The surface that the binder covered on its target, a DUF4177 domain-containing protein from Bequatrovirus, had two parts. A helical region presented leucine and phenylalanine side chains among charged ones, and beside it a largely hydrophobic strand, with backbone groups available for hydrogen bonding, ran into a short loop.

The target sequence: MMTRYEYKLVSASLSLFRKGEEALNEYGKEGWRFVTVEAGKAVFEREITKDEVFLTYIENDFGRDNVIAVHRKQSDSENFMREKENTCKDEGFPYGFRIERHDVK

The starting design, an 88-residue minibinder: SSKVDELLEKAKKLIQKILDDNKDTDDFDGVNEDDIKELSSLFEKVAKEDPDKVDDNKKRQYEKSKSKGPGSKDNLIALIIIFIALMN

Folding the sequences together gives this model.
């Protein structure tokens, strides 16, 4: 099994540090570990411990569901579904949606 | 432990001075280079006083930031982050 990492780059500023320990502790709570500074940006890393995807389905009149999107992050799949629900509401389409989480092995 | 705590308190006060001295700006261009170098000196003293508190990752992070220019913006950014971690 190969260990994978994701990276976050944070543009550092004096206002960030005026918020102090609280601002940086938010990153630590999410598992981010400081790595280095490059060109005024703090680089953080976090181990990817789940290998999962989120499948968004559209529900048709017969209860048969088709996949319309795949996302690695739950928040991205929820935002996508919300946008599709809003579009259907605005245009008068009677489609339903749901999200399923699937492990990738 | 009490000497390390004293050094960390000095670093905390110096960081606060840097923030107060530059309250009207958000960039690092106006930060006094001598203050950055003093913060570096404090880190090196902590590392000598309690080598177990300053792990190899923090030493490596510090040395990389210093190699880009002692008293540089990147040096300051790394020092602040490292000291916040040491104070917790």
């Amino acid at each position: 099994m190969m260990t994978r990492y994701e990276y976050k780059l944070v543009s550092a500023s004096l206002s960030l540090f005026r918020k102090g320990e609280e601002a940086l502790n938010e990153y630590g709570k999410e598992g981010w570990r400081f790595v280095t500074v490059e060109a005024g940006k703090a680089v953080f890393e976090r181990e990817i411990t789940k290998d999962e995807v989120f499948l968004t389905y559209i529900e048709n009149d017969f209860g048969r569901d088709n996949v319309i999107a795949v996302h690695r992050k739950q928040s991205d799949s929820e935002n996508f579904m919300r946008e599709k629900e809003n579009t259907c509401k605005d245009e008068g389409f009677p489609y339903g949606f749901r999200i399923e989480r699937h492990d990738v092995k | 432990s009490s000497k390390v705590d004293e050094l960390l308190e000095k670093a905390k006060k110096l960081i606060q001075k840097i923030l107060d001295d530059n309250k009207d700006t958000d960039d690092f261009d106006g930060v006094n280079e001598d203050d950055i170098k003093e913060l570096s000196s404090l880190f090196e003293k902590v590392a000598k006083e309690d080598p177990d508190k300053v792990d190899d990752n923090k030493k490596r992070q510090y040395e990389k930031s210093k190699s880009k220019g002692p008293g540089s913006k990147d040096n300051l950014i790394a020092l602040i982050i490292i000291f916040i971690a040491l104070m917790n």

Every structure here was predicted, and every binding outcome was computed from those structures rather than measured.

At the start, the binder's first helix and the following loop (Leu19, Asn22, Thr25, Asp26 and Phe28) met the target between Ala12 and Arg18. Its third helix laid Gln61, Lys64 and Lys68 along the target strand from Phe34 to Glu38. Its fourth helix spanned both regions with Asp74 and four isoleucines. Each variant was made from the incumbent, meaning the best design so far, and all substitutions were in the binder.

The predicted binding outcome for Ala78 to Tyr with Ile84 to Tyr, compared with the starting design, was a large gain. Both positions lay in the fourth helix. Ala78 had hardly reached target Phe34 and Val37, whereas the tyrosine ring rested against both. Tyr84 kept the isoleucine's contacts with target Glu21 and Leu24, added Phe17 and Gly20, and hydrogen-bonded to the Phe17 backbone. The larger rings probably filled unused space, although their contributions could not be separated. This variant became the incumbent.

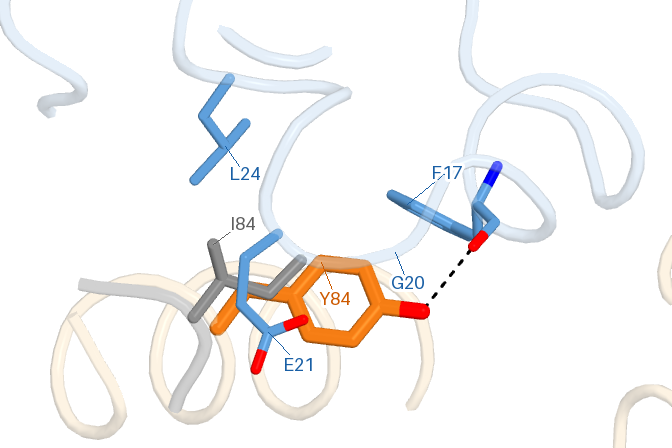
Ile84 to Tyr beside target Phe17, Gly20, Glu21 and Leu24, with the old side chain gray, the new one orange and target residues blue. Throughout, dashed lines are the polar contacts of just the one model drawn; some don't hold up in repeat predictions, and the text doesn't count them.

Relative to the incumbent, Lys23 to Glu with Ile82 to Arg made the predicted interaction stronger. Loop position 23 only grazed target Arg18 with either charge. In the fourth helix, Ile82 had lacked a stable contact, but Arg82 lay against target Phe34 and hydrogen-bonded to the Val35 backbone. Arginine's long aliphatic stem and polar tip plausibly suited this strand. Binder Lys68 also gained a backbone bond to target Val37, while binder Lys64 lost its salt bridge to target Glu38. Both substitutions were carried forward.

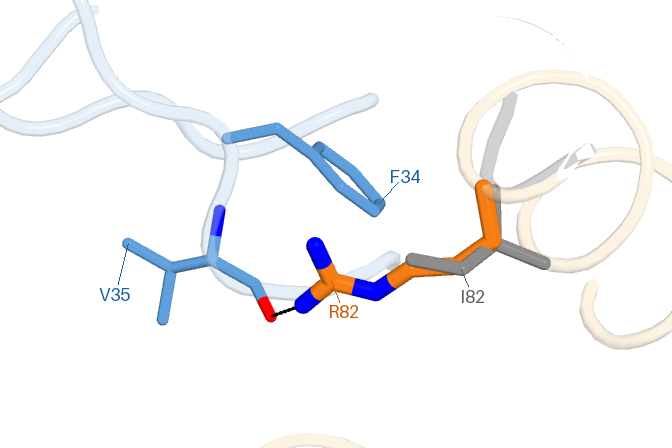
Ile82 to Arg beside target Phe34 and Val35.

In the variant with Phe28 to Pro and Ser65 to Phe, modelled binding was greatly diminished. The loop phenylalanine had covered target Ala12, Ser13, Leu14 and Phe17, a patch that proline scarcely reached. In the third helix, Phe65 met target Val37 where serine had made no lasting contact, but binder Gln61 and Lys68 lost their polar links to the strand. Either site could have caused the loss, and the incumbent stayed.

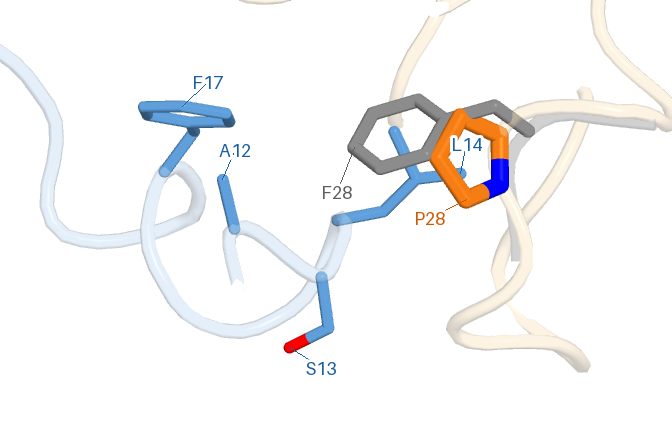
Phe28 to Pro beside target Ala12, Ser13, Leu14 and Phe17.

I judged Lys58 to Glu with Ser65 to Phe a heavy loser for predicted binding. Position 58, in the third helix, had no stable target contact in either form. Phe65 again touched target Val37, while binder Lys68 lost its bonds to target Val37 and Glu38, and binder Gln61 shifted its hydrogen bond from target Thr36 to the Val35 backbone. The ring may have crowded its polar neighbours, though the charge reversal could also have mattered.

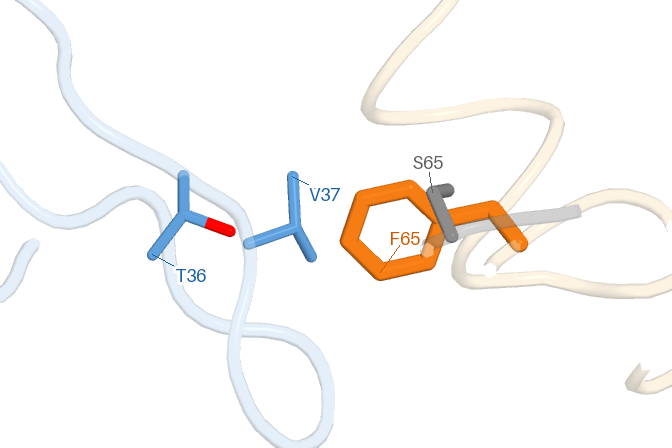
Ser65 to Phe beside target Thr36 and Val37.

The computed outcome for Asp26 to Val, Arg82 to Met and Tyr84 to Lys, set against the incumbent, was a large loss. Val26 kept the loop's backbone bond to target Leu14 but could not form the salt bridge to Arg18. Met82 stayed on target Phe34 without bonding to Val35. Lys84 touched only target Leu24, giving up the tyrosine's hold on Phe17, Gly20 and Glu21. Each substitution removed a polar interaction, so the cost may have been shared.

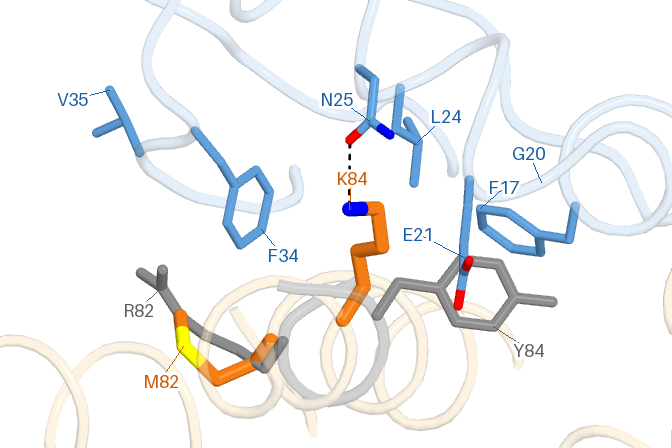
Tyr84 to Lys and Arg82 to Met, with target residues including Phe17, Leu24, Phe34 and Val35.

Compared with the incumbent, Gln61 to His with Tyr78 to His made the predicted interaction neither stronger nor weaker. His61 exchanged a hydrogen bond to target Thr36 for packing against Val35 and Thr36. His78 kept a ring against target Phe34 and Val37, though it no longer reached Thr36. Continued coverage of the strand may explain the tolerance, unless opposing effects cancelled. Neither substitution was adopted.

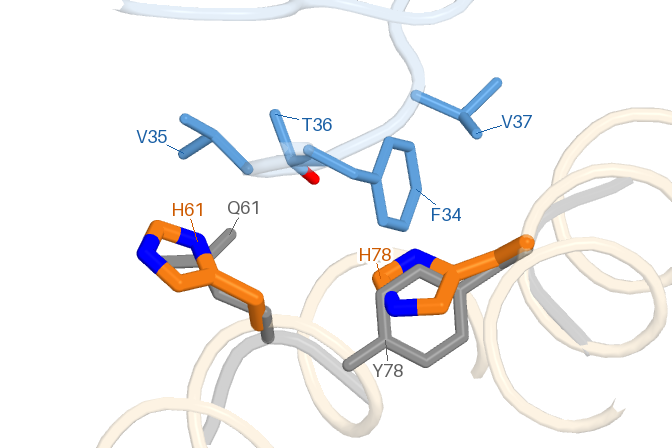
Tyr78 to His and Gln61 to His along target Phe34, Val35, Thr36 and Val37.

With Asp24 to Glu and Tyr84 to His, expected binding was sharply diminished. Loop position 24 kept its charge and its marginal contact with target Arg18. His84 lay against target Glu21 and Leu24 and hydrogen-bonded to Asn25, but lost Gly20 and both the packing and the backbone bond at Phe17. The likelier cause was therefore position 84, where histidine apparently lacked tyrosine's reach.

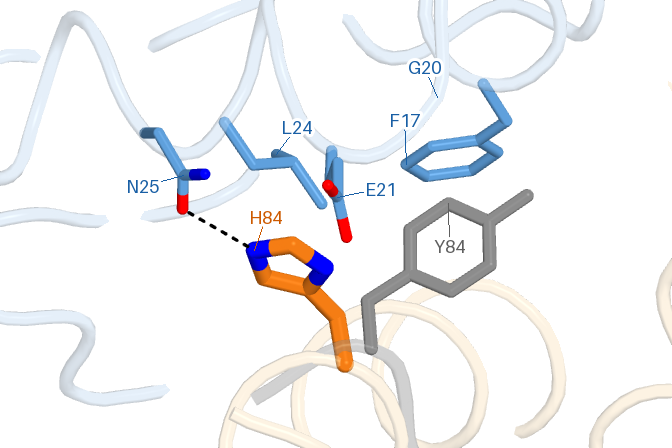
Tyr84 to His beside target Phe17, Gly20, Glu21, Leu24 and Asn25.

I counted Glu23 to Ala with Asp74 to Ile a loser for modelled binding, by a wide margin. Position 23 remained at the fringe of target Arg18. Asp74, early in the fourth helix, had hydrogen-bonded to the backbone of target Ala39 and Gly40, whereas isoleucine kept only the contact with Val37. Binder Lys68 also lost its bonds to the strand. A carboxylate can accept hydrogen bonds from backbone amides, which probably made aspartate the better fit for this target loop.

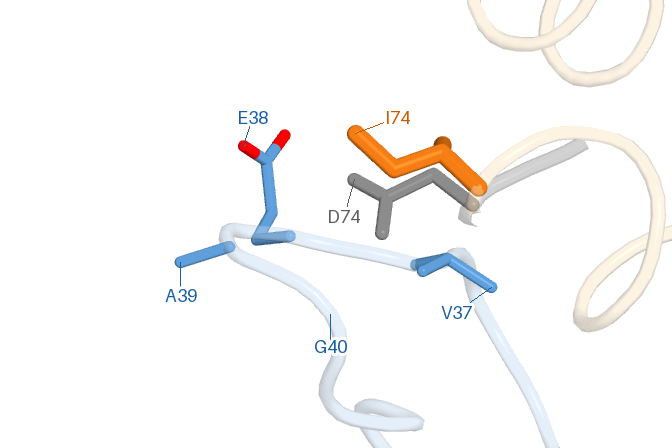
Asp74 to Ile beside target Val37, Glu38, Ala39 and Gly40.

For Leu19 to Met, Glu33 to Pro and Ser65 to Phe, the predicted outcome against the incumbent was a loss. In the first helix, Met19 added target Leu14 to the existing contacts with Phe17 and Arg18. Position 33 had no stable target contact, although proline could have strained the second helix. Phe65 reached target Val37, and binder Lys68 again lost its hold on the strand, which the added packing seemingly failed to offset.

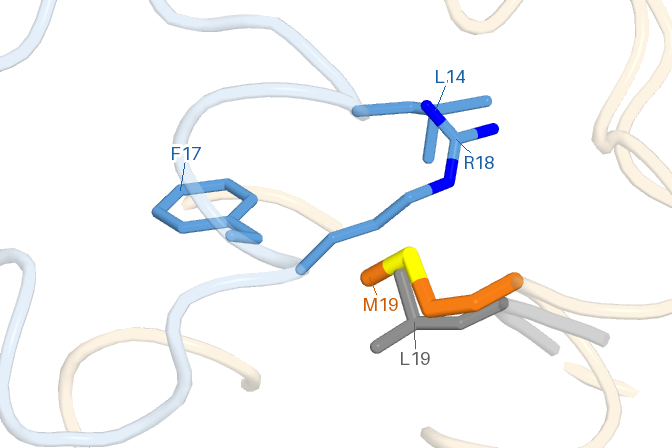
Leu19 to Met beside target Leu14, Phe17 and Arg18.

Relative to the incumbent, Phe28 to Pro, Ser65 to Phe and Asn75 to Val made the computed interaction much weaker. Pro28 retained only target Leu14 from the phenylalanine's patch, and Phe65 came with the same polar losses along the strand. Position 75, in the fourth helix, did not engage the target in either form. Binder Leu19 and Val31 picked up contacts with target Leu14, apparently too little to compensate.

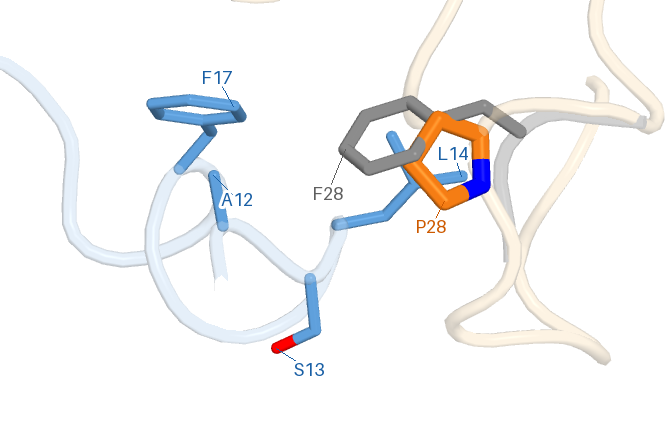
Phe28 to Pro near target Ala12, Ser13, Leu14 and Phe17.

In the variant carrying Leu19 to Met, Phe28 to Pro and Ser65 to Phe, predicted binding was greatly diminished. Met19 reached target Leu14 and Phe65 reached target Val37, but Pro28 merely brushed its patch and binder Lys68 lost its hydrogen bond and salt bridge. Scattered new hydrophobic contacts seemed a poor exchange for a well-seated ring and specific polar bonds.

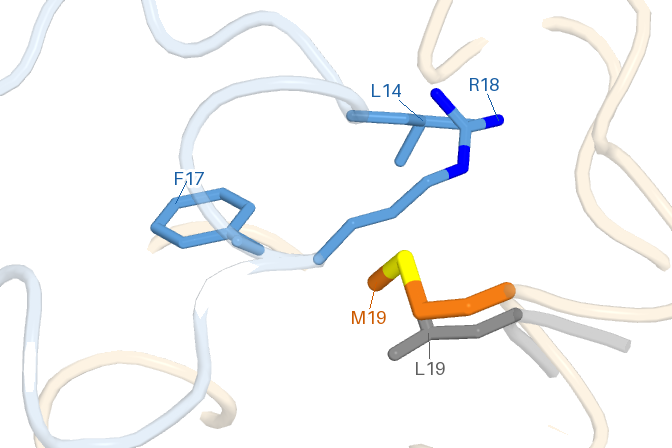
Leu19 to Met with target Leu14, Phe17 and Arg18.

I rated Phe28 to Gln with Ile81 to Met a heavy loser for expected binding. In the fourth helix, Met81 kept target Phe17, Leu24 and Phe34 and added Phe44. Gln28, however, made no lasting contact, and binder Asn22 and Asp26 lost backbone hydrogen bonds to target Arg18 and Leu14, respectively. This suggested that the Phe28 ring helped to position the surrounding loop as well as covering a hydrophobic patch.

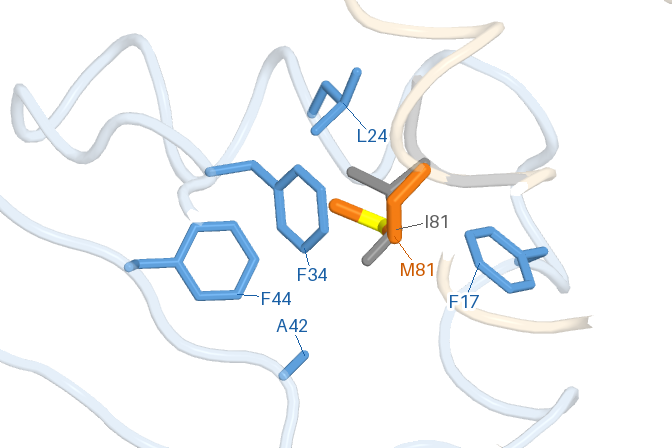
Ile81 to Met among target Phe17, Leu24, Phe34, Ala42 and Phe44.

The modelled outcome for Glu9 to Lys, Leu14 to Val and Ala85 to Leu, with the incumbent as the comparison, was a gain. Binder positions 9 and 14, in the first helix, had no stable target contact before or after. Ala85, in the fourth helix, had none either, but leucine bridged target Leu24 and Phe34, while binder Ile81 gave up its contact with the former. Filling this hydrophobic space was the likeliest source of the gain, though it was not tested alone. All three substitutions entered the incumbent.

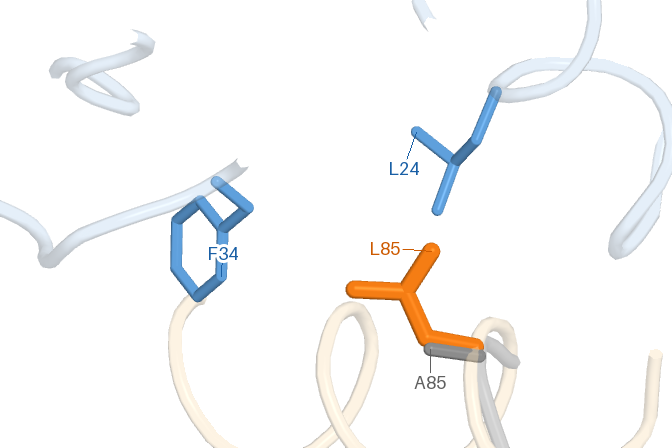
Ala85 to Leu beside target Leu24 and Phe34.

Against this new incumbent, Leu19 to Met with Phe28 to Pro made the predicted interaction weaker. Met19 again added target Leu14, while Pro28 lost target Phe17 and only skimmed Ala12, Ser13 and Leu14. Binder Ser65 was unchanged here, which strengthened the inference that removing the loop's aromatic ring carried a cost of its own.

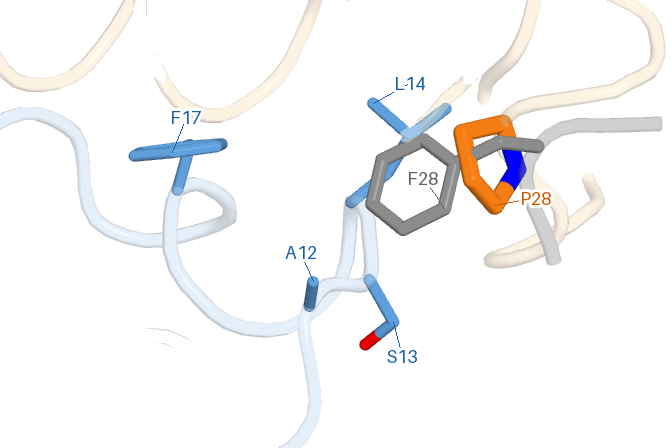
Phe28 to Pro with target Ala12, Ser13, Leu14 and Phe17.

With Phe28 to Pro and Asp29 to Ala, computed binding was diminished. Pro28 held only target Leu14, and the adjacent loop position made no stable contact as aspartate or alanine. Reduced coverage by residue 28 was the simplest explanation, although either substitution might also have altered the loop's shape.

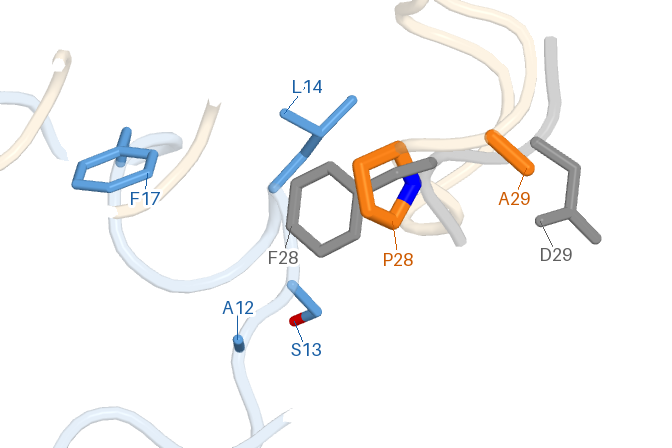
Phe28 to Pro and Asp29 to Ala, with target Ala12, Ser13, Leu14 and Phe17.

I judged Phe28 to Pro with Ser65 to Phe, now made on the updated incumbent, a loser for predicted binding. Pro28 barely reached target Leu14, and as Phe65 settled on target Val37, binder Lys68 lost its bonds to Val37 and Glu38. The drop was milder than when this pair was first tried, a difference the contacts did not explain.

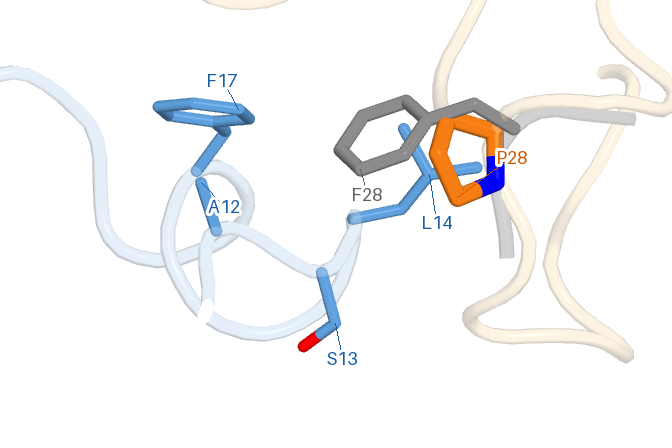
Phe28 to Pro alongside target Ala12, Ser13, Leu14 and Phe17.

The expected outcome for Leu19 to Met, Phe28 to Pro and Glu33 to Pro, compared with the incumbent, was a large loss. Met19 gained target Leu14, and Pro28 gave up most of the phenylalanine's patch. The drop exceeded that for those two substitutions alone, although position 33 had no stable target contact. Proline lacks a backbone amide hydrogen, so it may have disturbed the second helix and acted indirectly.

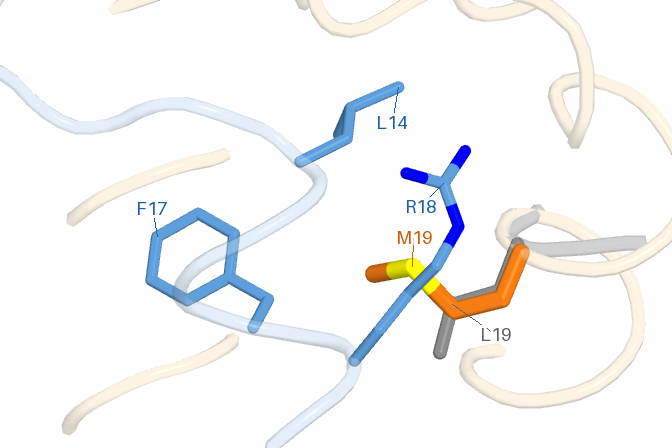
Leu19 to Met near target Leu14, Phe17 and Arg18.

Relative to the incumbent, Leu19 to Val, Asp26 to Pro and Leu85 to Gln made the modelled interaction far weaker. The shorter Val19 lost target Phe17. Pro26 formed neither the backbone bond to target Leu14 nor the salt bridge to Arg18, and binder Thr25 also lost its bond to that arginine. The polar Gln85 kept target Phe34 but released Leu24. A loosened loop and poorer hydrophobic packing probably both contributed.

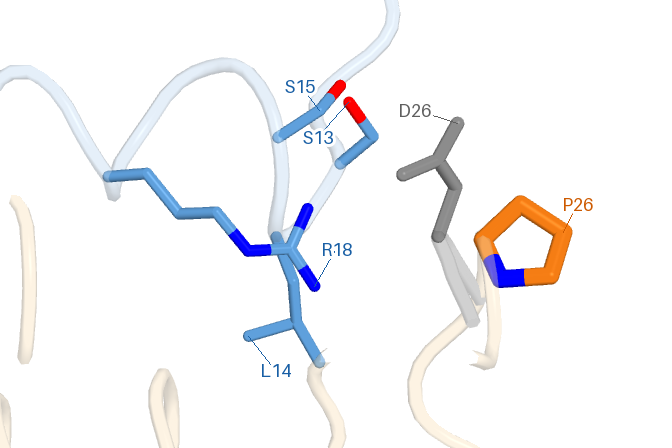
Asp26 to Pro beside target Ser13, Leu14, Ser15 and Arg18.

In the variant with Leu19 to Val, Lys68 to Leu and Tyr78 to Leu, predicted binding was diminished. Val19 kept target Phe17 and Arg18 this time. Leu68 could not replace lysine's bonds to target Val37 and Glu38, and Leu78 retained target Phe34 and Val37 but lost Thr36. Binder Arg82 also lost its contacts with target Phe34 and Val35, so a weaker hold along the strand was the likely cause.

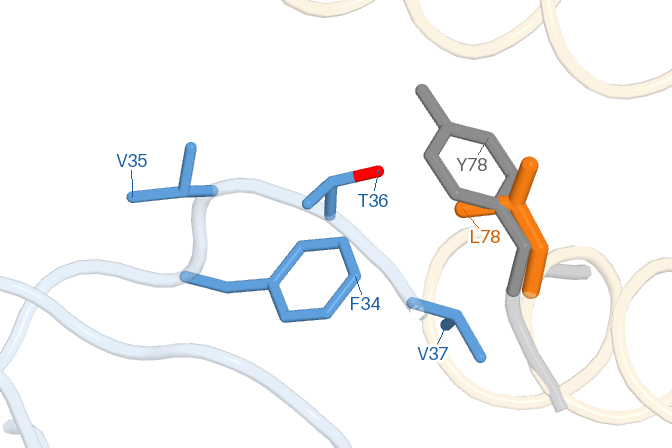
Tyr78 to Leu along target Phe34, Val35, Thr36 and Val37.

The best design overall therefore carried Glu9 to Lys, Leu14 to Val, Lys23 to Glu, Ala78 to Tyr, Ile82 to Arg, Ile84 to Tyr and Ala85 to Leu. Its interface was modelled with confidence, and it was predicted to bind far better than the starting design.

Its sequence: SSKVDELLKKAKKVIQKILDDNEDTDDFDGVNEDDIKELSSLFEKVAKEDPDKVDDNKKRQYEKSKSKGPGSKDNLIYLIIRFYLLMN

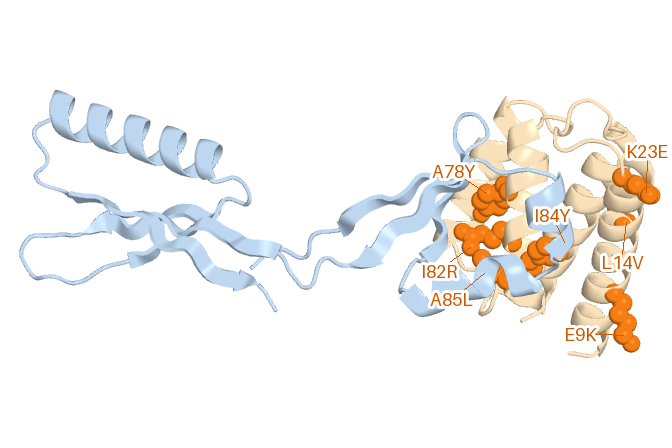
The final complex, with the target pale blue, the binder pale orange and the side chains that differ from the start as orange spheres.

Against this target, the predictions favored a fourth helix with large side chains around Ile77, Ile80 and Ile81: a ring at 78 over target Phe34 and Val37, tyrosine at 84 reaching target Phe17, and leucine at 85 between target Leu24 and Phe34. They favored polar partners for the strand and its loop, namely binder Arg82 for the target's Val35 backbone, Lys68 for its Val37 and Glu38, and Asp74 for its Ala39 and Gly40. In the binder loop, they favored aromatic Phe28 on the patch around target Leu14 and Phe17, and acidic Asp26 beside target Arg18. Since substitutions always came in groups, these preferences were inferences. The modelled losses argued against proline or glutamine at 28, a bulky ring at 65, histidine or lysine at 84, proline at 26 or 33, and hydrophobic replacements for the polar anchors.